The target is a DNA mimic protein DMP19 C-terminal domain-containing protein from Gammaproteobacteria: MAQEYPASYDAVSEKYEAVGFSNLSEKEQAIYTIWWLEAEVNNGGFHQYFWNSSGDHAAFALKSLNNIGATKTASLLQQAIDVAFNGKLPESRLERQNHLKIDEVSKMDKLGDLDSEFYEYSENFYEMLDAYVAK

The starting binder is an antibody Fv: VH: QVQLVQSGAEVKKPGASVKVSCKGSGYTFTSHPIHWVRQAPGQRLEWIGEINPKILLTKYNQKFKGRVTLTVDISASTAYMELSSLRSEDTAVYYCARLNKKLKRAFDIWGQGTLVTVSS VL: DVVMTQSPLSLPVTPGEPASISCRSSQSLLYEGDINYVNWYLQKPGQSPQLLIYGNSNRASGVPDRFSGSGSGTDFTLKISRVEAEDVGVYYCMQNHPLLKTFGQGTKVEIK

A model of the two together, with the target as the first chain:
């Protein structure tokens, strides 16, 4: 049955705008970061995700994916971090953008393979997120 | 040949609902999200929402949230858009379009359009 | 919300003349420096839209090389080096933001 996921994203997005990321609960952070991971990768791949401001929360997204049991998707995100940043996520967006420019053609090719795997949606991490949030 | 074929024109009264179908052929239906776009007479194109048929994920333009429902029947390779509580300003041609991941997620194939007329 | 503004809205041309259509977003996506992908569509009279340009500057399959796209940030341009009669119709830019896809008003290209 098709549905909009996660059902509470709109409320979390409004709260984020009012109080900022650090004042969101852990479950709200999971909703926000997983939604933007999916939205950005679906829109322009891992390269776009890391280039854009959504990548500021990549570490939280990775932690949240593991917390909800989405280990295949978490593995894809970790592999993308390995390709883009040699396994260490930079502390700032400017540093991420600078890293992405190094060997950009090679990184785009390798990230493209991970994008293709992400687009298979081998696990339904939105259902896992909803189940986790409902606990 | 890759194509999207939509159901025929509809005439509806205010307050009714309409369900438009969009059948994909010539490609693996679950490999491409389906987007819905409308065009009222003399107006710009307006995005309604999308459905990813692989995981049944929907996203909606907030303007239509609560009135629009996107669904798929994977076995029939068909997407559906249902719009409820119709008003005269919902008179438009409704298009389905296929998202192509390899083309920077552009809409590479469009249905022929379905005219929905809402009049009292 | 991101607003896409096209200029001009009406563009009468003589066959063989160049044409240029501008599209400006009201803001870069959510944050400064975000990647913006703009796609261009042509809607010929009585037809559904067809893809011309994707990812700012790439021609779709079958699109003649007289069409070119350029731009980044908030400013995007579609150029037709020599307009032909089959190019009449309404040209739309579309901004592909993850939250909301938005189209420009359209530019009607017609032969004068």
């Amino acid at each position: 049955m098709a549905q909009e996921y996660p059902a509470s994203y709109d409320a979390v997005s409004e709260k984020y705008e009012a109080v900022g990321f650090s004042n969101l609960s852990e479950k709200e952070q999971a909703i926000y970061t997983i939604w933007w991971l999916e939205a950005e990768v679906n829109n322009g791949g891992f390269h776009q995700y890391f280039w854009n401001s959504s990548g500021d929360h990549a570490a939280f997204a990775l932690k949240s994916l593991n917390n909800i049991g989405a280990t295949k998707t978490a593995s894809l995100l970790q592999q993308a971090i390995d390709v883009a940043f040699n396994g260490k996520l930079p502390e700032s967006r400017l540093e991420r953008q600078n890293h992405l420019k190094i060997d950009e053609v090679s990184k785009m090719d390798k990230l493209g393979d991970l994008d293709s795997e992400f687009y298979e949606y081998s696990e339904n991490f939105y259902e896992m997120l909803d189940a986790y949030v409902a606990k | 040949q890759v194509q999207l074929v939509q159901s025929g024109a509809e005439v509806k009264k205010p307050g009714a609902s309409v369900k438009v179908s969009c059948k994909g052929s010539g490609y693996t239906f679950t490999s491409h999200p389906i987007h819905w776009v409308r065009q009222a007479p003399g107006q710009r194109l307006e995005w309604i929402g999308e459905i990813n048929p692989k995981i049944l994920l929907t996203k909606y333009n907030q303007k239509f949230k609560g009135r629009v429902t996107l669904t798929v029947d994977i076995s029939a390779s068909t997407a559906y858009m249902e719009l409820s509580s119709l008003r005269s300003e919902d008179t438009a041609v409704y298009y389905c379009a296929r998202l192509n991941k390899k083309l920077k997620r552009a809409f590479d194939i469009w249905g022929q359009g379905t005219l929905v007329t809402v009049s009292s | 919300d991101v607003v896409m503004t096209q200029s001009p809205l009406s563009l009468p041309v003589t066959p063989g003349e160049p044409a240029s259509i501008s599209c400006r977003s009201s803001q870069s996506l959510l944050y400064e420096g975000d990647i913006n992908y703009v796609n261009w569509y042509l809607q010929k009279p009585g037809q559904s839209p067809q893809l011309l340009i994707y990812g700012n500057s790439n021609r779709a399959s079958g699109v003649p090389d007289r069409f070119s796209g350029s731009g980044s940030g908030t400013d995007f341009t579609l150029k037709i080096s020599r307009v032909e009669a089959e190019d009449v119709g309404v040209y739309y830019c579309m901004q592909n933001h993850p939250l909301l896809k938005t189209f420009g008003q359209g530019t009607k290209v017609e032969i004068k």

Binder residues carry H: (heavy) or L: (light), target residues have no prefix, and numbering is sequential along each chain. The site spans the target's N-terminus, a largely helical surface from W35 to S53, the helical residues R93 and Q97, and an aromatic-rich patch from Y119 to Y126. All structures and outcomes are computed, with no experiment behind them.

## L:G33R

Problem: What happens when a CDR-L1 glycine becomes arginine?

Solution: L:G33R is predicted to be neutral. Glycine's backbone hydrogen bond to W51 disappears and arginine finds no lasting partner, though L:I35 gains contact with Q48. The start remains the incumbent.

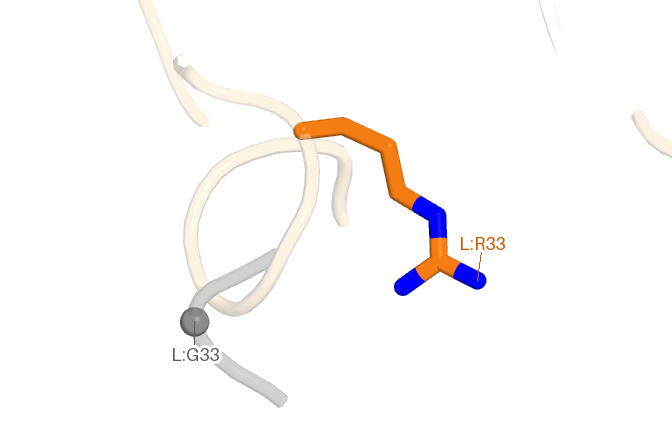
L:G33R, with the old binder overlaid on the new pose, is shown old in gray and new in orange, with no target residue (blue elsewhere) near enough to draw. Only one of the repeated predictions is pictured each time, with dashes for its possible hydrogen bonds; some don't hold up in repeat predictions, and the text doesn't count them.

## H:R105S

Problem: How does serine compare with arginine in CDR-H3?

Solution: With H:R105S, predicted binding is much stronger, and this mutant becomes the incumbent. Arginine hydrogen-bonds to N42 and lies against N42 and N43. Serine bonds to both backbones, while H:K101 gains a bond to N42. A small hydroxyl group probably suits this polar spot.

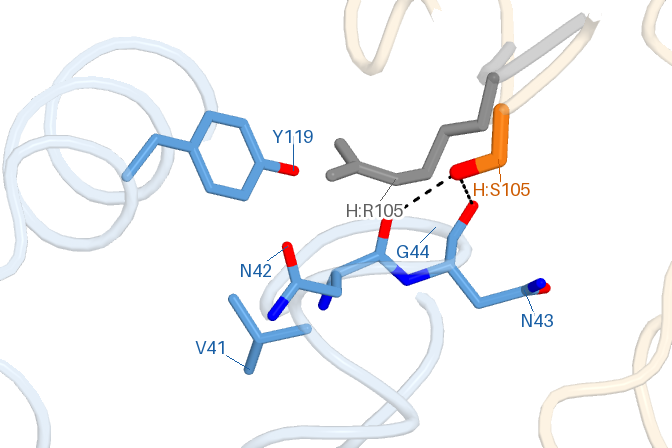
H:R105S is shown with N42, N43 and G44.

## H:L57V

Problem: What does shortening a CDR-H2 leucine do?

Solution: Computed binding goes up with H:L57V, which is carried forward. Leucine touches Y5 and Y126, valine only Y5, and the H:K54 salt bridge to E120 is lost. These contacts do not explain the gain.

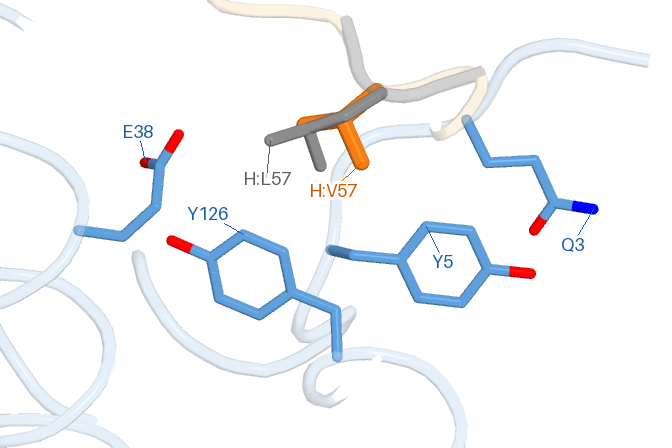
H:L57V appears beside Y5 and Y126.

## L:N96Y

Problem: Does a ring suit this CDR-L3 position?

Solution: L:N96Y is predicted to be deleterious. The backbone bond to N43 survives, but the side-chain hydrogen bond gives way to packing, apparently a poor exchange.

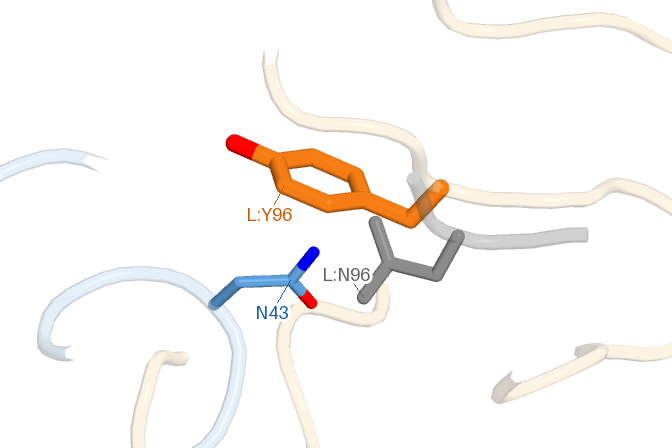
L:N96Y is shown with N43.

## H:P33F

Problem: What if a CDR-H1 proline becomes phenylalanine?

Solution: H:P33F leaves computed binding about level, so the incumbent stays. Unlike proline, phenylalanine reaches N42 and Y121. Losses elsewhere, including the H:K101 bond to N42, may offset this.

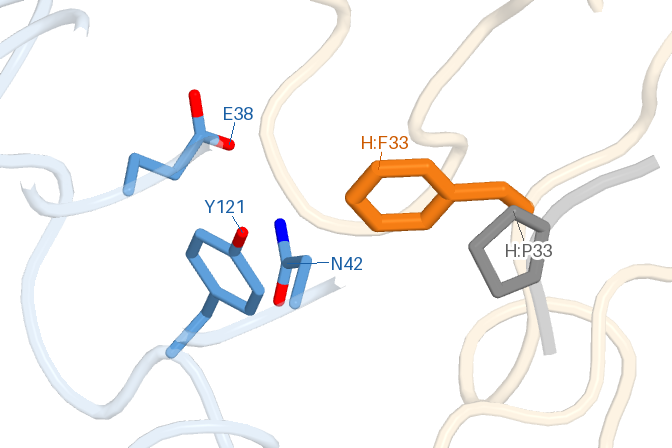
H:P33F appears with E38, N42 and Y121.

## L:D34Q

Problem: Can an amide stand in for an acid in CDR-L1?

Solution: Predicted binding is weaker with L:D34Q. Aspartate rests against N52, bonds to the S53 backbone and forms a salt bridge with R93. Glutamine merely grazes W51 and N52, suggesting that the short, charged side chain matters.

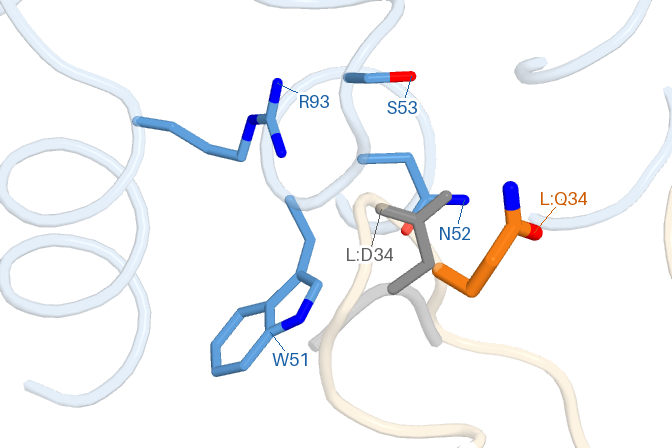
L:D34Q is shown among W51, N52, S53 and R93.

## L:P98Y

Problem: How does CDR-L3 respond to tyrosine in place of proline?

Solution: Computed binding goes down sharply with L:P98Y. Proline nestles against W36, A39 and N43, whereas tyrosine meets N52. The pose shifts, and H:L56 loses its backbone bond to Q3. Proline's compact, rigid ring may help seat the whole antibody.

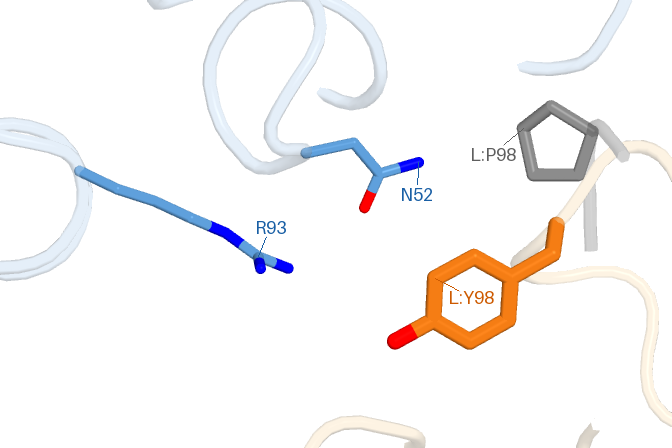
L:P98Y appears with N52 and R93, the old binder overlaid on the new pose.

## H:I55L

Problem: What follows from moving a side-chain branch in CDR-H2?

Solution: H:I55L is predicted to be deleterious. Leucine keeps isoleucine's partners, Y121, N124 and Y126, and adds a backbone bond to N124, so the contacts leave the decline unexplained.

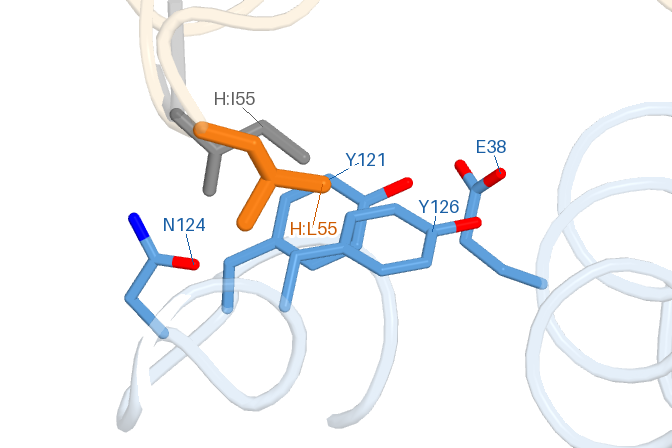
H:I55L is shown with Y121, N124 and Y126.

## L:G33Y

Problem: How does tyrosine fare at the CDR-L1 glycine?

Solution: L:G33Y weakens predicted binding. Backbone bonds to W51 and R93 give way to one with Q97, and neighbors lose their packing against Q48 and S53. Since arginine is tolerated in the starting design, the ring may disturb the loop in a way a flexible chain does not.

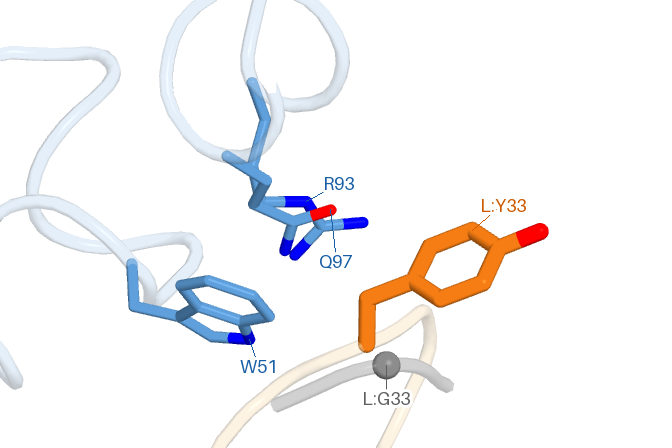
L:G33Y appears with W51, R93 and Q97.

## H:I55F

Problem: What about an aromatic side chain facing the target's tyrosines?

Solution: Predicted binding is far weaker with H:I55F. Phenylalanine still touches Y121, N124 and Y126, so lost partners are not the explanation. Taken with leucine, this suggests that exact shape matters.

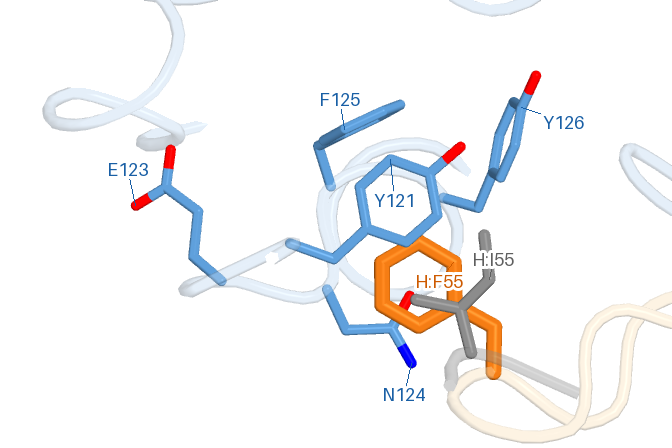
H:I55F is shown beside Y121, N124, F125 and Y126.

## H:T58V

Problem: Does this CDR-H2 hydroxyl matter?

Solution: H:T58V is predicted to be neutral and is not kept. Threonine's bond to the E4 backbone is traded for packing against Q3 and E4. The backbone pairing with Q3 persists and may be what counts.

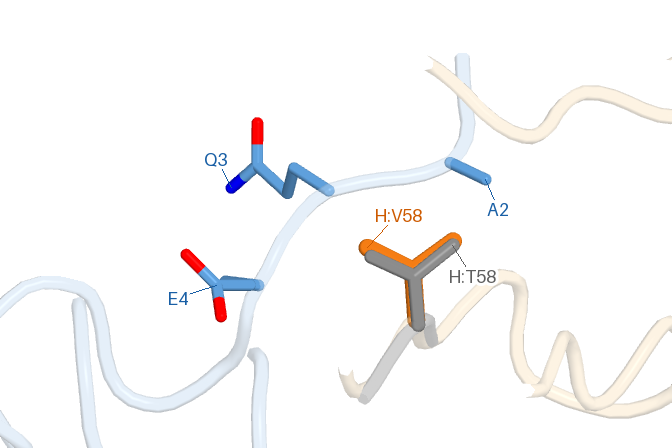
H:T58V appears with A2, Q3 and E4.

## H:L56D

Problem: How does an acid in CDR-H2 suit the target's N-terminus?

Solution: Computed binding goes down with H:L56D. Aspartate retains leucine's contacts with A2 and Q3 and adds bonds to the M1 and A2 backbones. These may not repay the cost of stripping water from a charge.

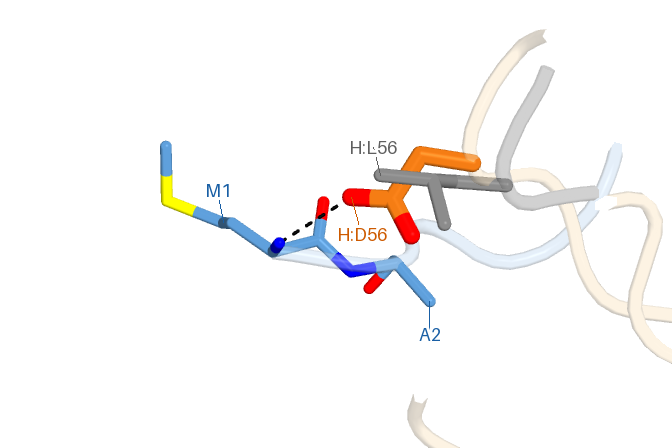
H:L56D is shown with M1 and A2.

## L:D34Y

Problem: Can tyrosine take over from the CDR-L1 aspartate?

Solution: The L:D34Y swap is predicted to be deleterious. Tyrosine lies against N52 and R93 and bonds to S53, but the salt bridge is gone. As with glutamine, L:G33 also loses its bond to R93, again pointing to the charge.

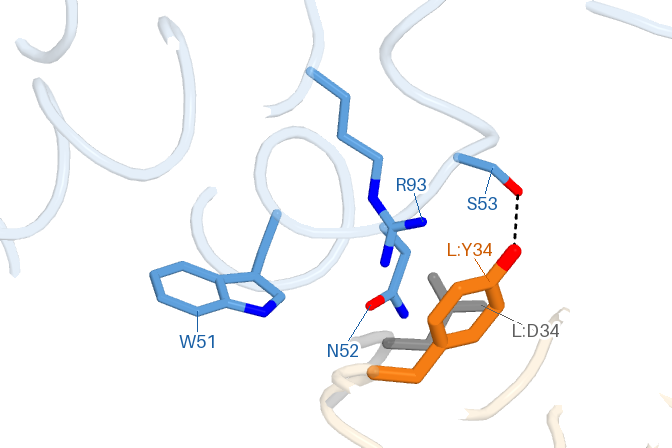
L:D34Y appears among W51, N52, S53 and R93.

## H:V57H

Problem: What does histidine do in place of the CDR-H2 valine?

Solution: Predicted binding is essentially unchanged by H:V57H, so valine stays. Packing moves from Y5 to Y126, and H:L56 loses contact with A2. Either tyrosine seems an acceptable partner.

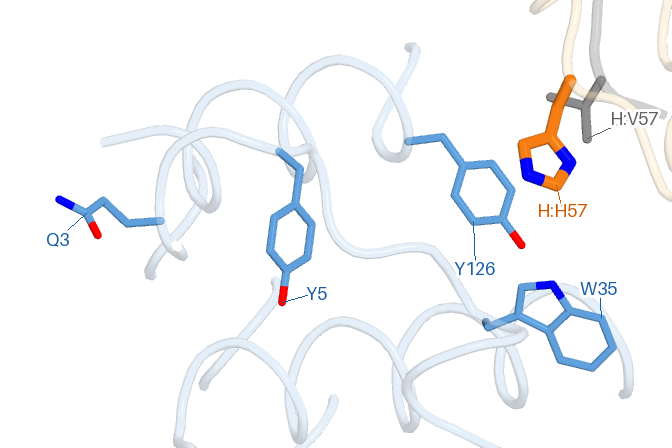
H:V57H is shown with Y5, W35 and Y126.

## H:K101Q

Problem: What if a CDR-H3 lysine becomes uncharged glutamine?

Solution: H:K101Q is predicted to be beneficial, giving a new incumbent. Glutamine keeps the N42 hydrogen bond and Y119 contact, though it no longer packs against N42. Bonds gained elsewhere, to E120, D10 and S53, may contribute, but the local contacts offer no clear cause.

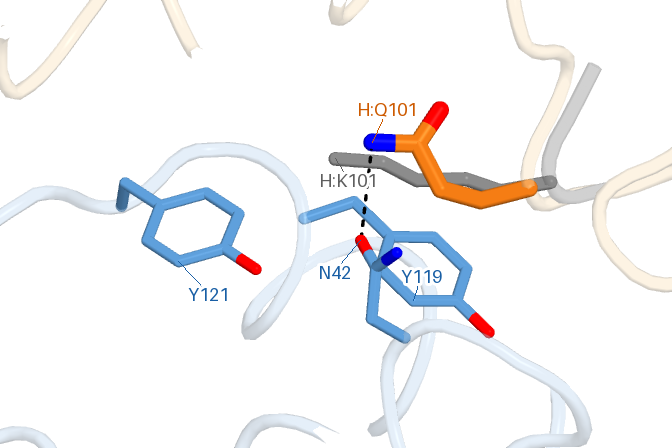
H:K101Q appears with N42, Y119 and Y121.

## H:I55N

Problem: How does a polar side chain compare with the CDR-H2 isoleucine?

Solution: H:I55N lowers computed binding. Isoleucine sits against Y121, N124 and Y126, here with a backbone bond to N124, while asparagine only brushes them. The patch seems to prefer a fitted hydrophobic group.

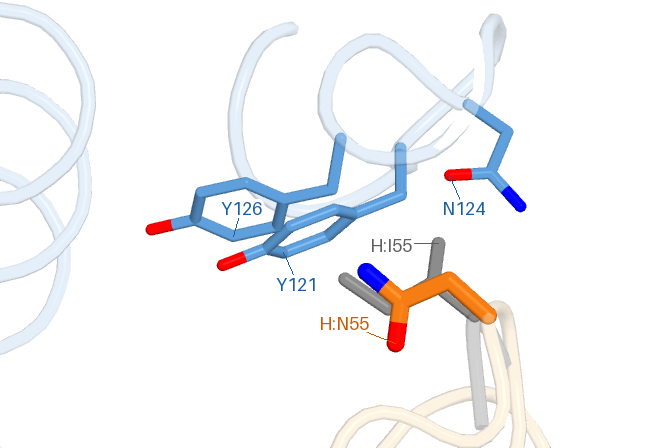
H:I55N is shown with Y121, N124 and Y126.

## H:S105I

Problem: What happens when the CDR-H3 serine turns hydrophobic?

Solution: Predicted binding is weaker with H:S105I. Isoleucine touches N42 and N43 but lacks serine's bond to the N42 backbone, and H:Q101 also loses its bond to N42. Alongside arginine, this suggests that both small size and polarity count.

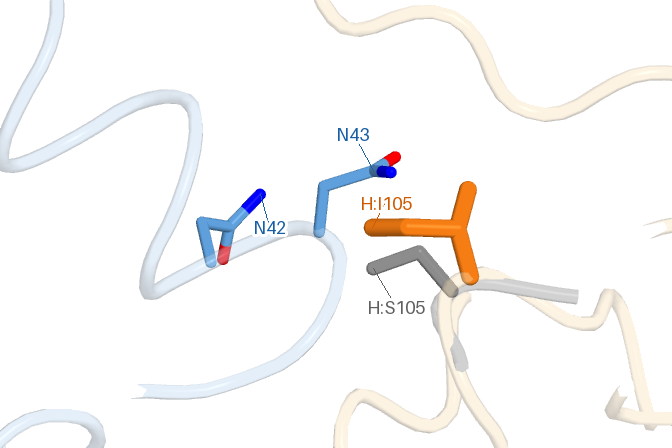
H:S105I appears beside N42 and N43.

## What the predictions favor

The best design combines H:R105S, H:L57V and H:K101Q, with a confidently modelled interface and far stronger predicted binding than the start: VH: QVQLVQSGAEVKKPGASVKVSCKGSGYTFTSHPIHWVRQAPGQRLEWIGEINPKILVTKYNQKFKGRVTLTVDISASTAYMELSSLRSEDTAVYYCARLNQKLKSAFDIWGQGTLVTVSS VL: DVVMTQSPLSLPVTPGEPASISCRSSQSLLYEGDINYVNWYLQKPGQSPQLLIYGNSNRASGVPDRFSGSGSGTDFTLKISRVEAEDVGVYYCMQNHPLLKTFGQGTKVEIK

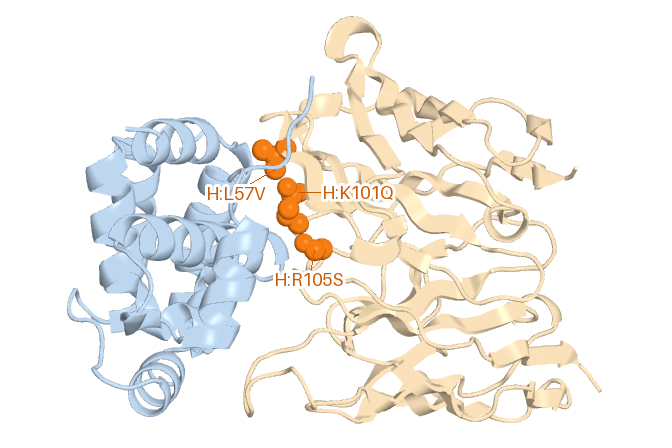
The final complex shows the target in pale blue, the binder in pale orange and the changed side chains as orange spheres.

Around N42 and N43, the predictions favor uncharged polar side chains: serine at H:105, glutamine at H:101 and asparagine at L:96. In CDR-H2 they favor isoleucine at H:55 against Y121, N124 and Y126, leucine at H:56, and backbone pairing with Q3. There is some freedom nearby, with valine or histidine at H:57 and threonine or valine at H:58. In the light chain, they favor proline at L:98 against W36 and A39, and aspartate at L:34 opposite R93.

The swaps to avoid most are phenylalanine at H:55 and tyrosine at L:98. The predictions also disfavor bulk at H:105, aspartate at H:56, and tyrosine at L:33, L:34 or L:96. Although the site is rich in aromatic residues, no added aromatic ring improves computed binding.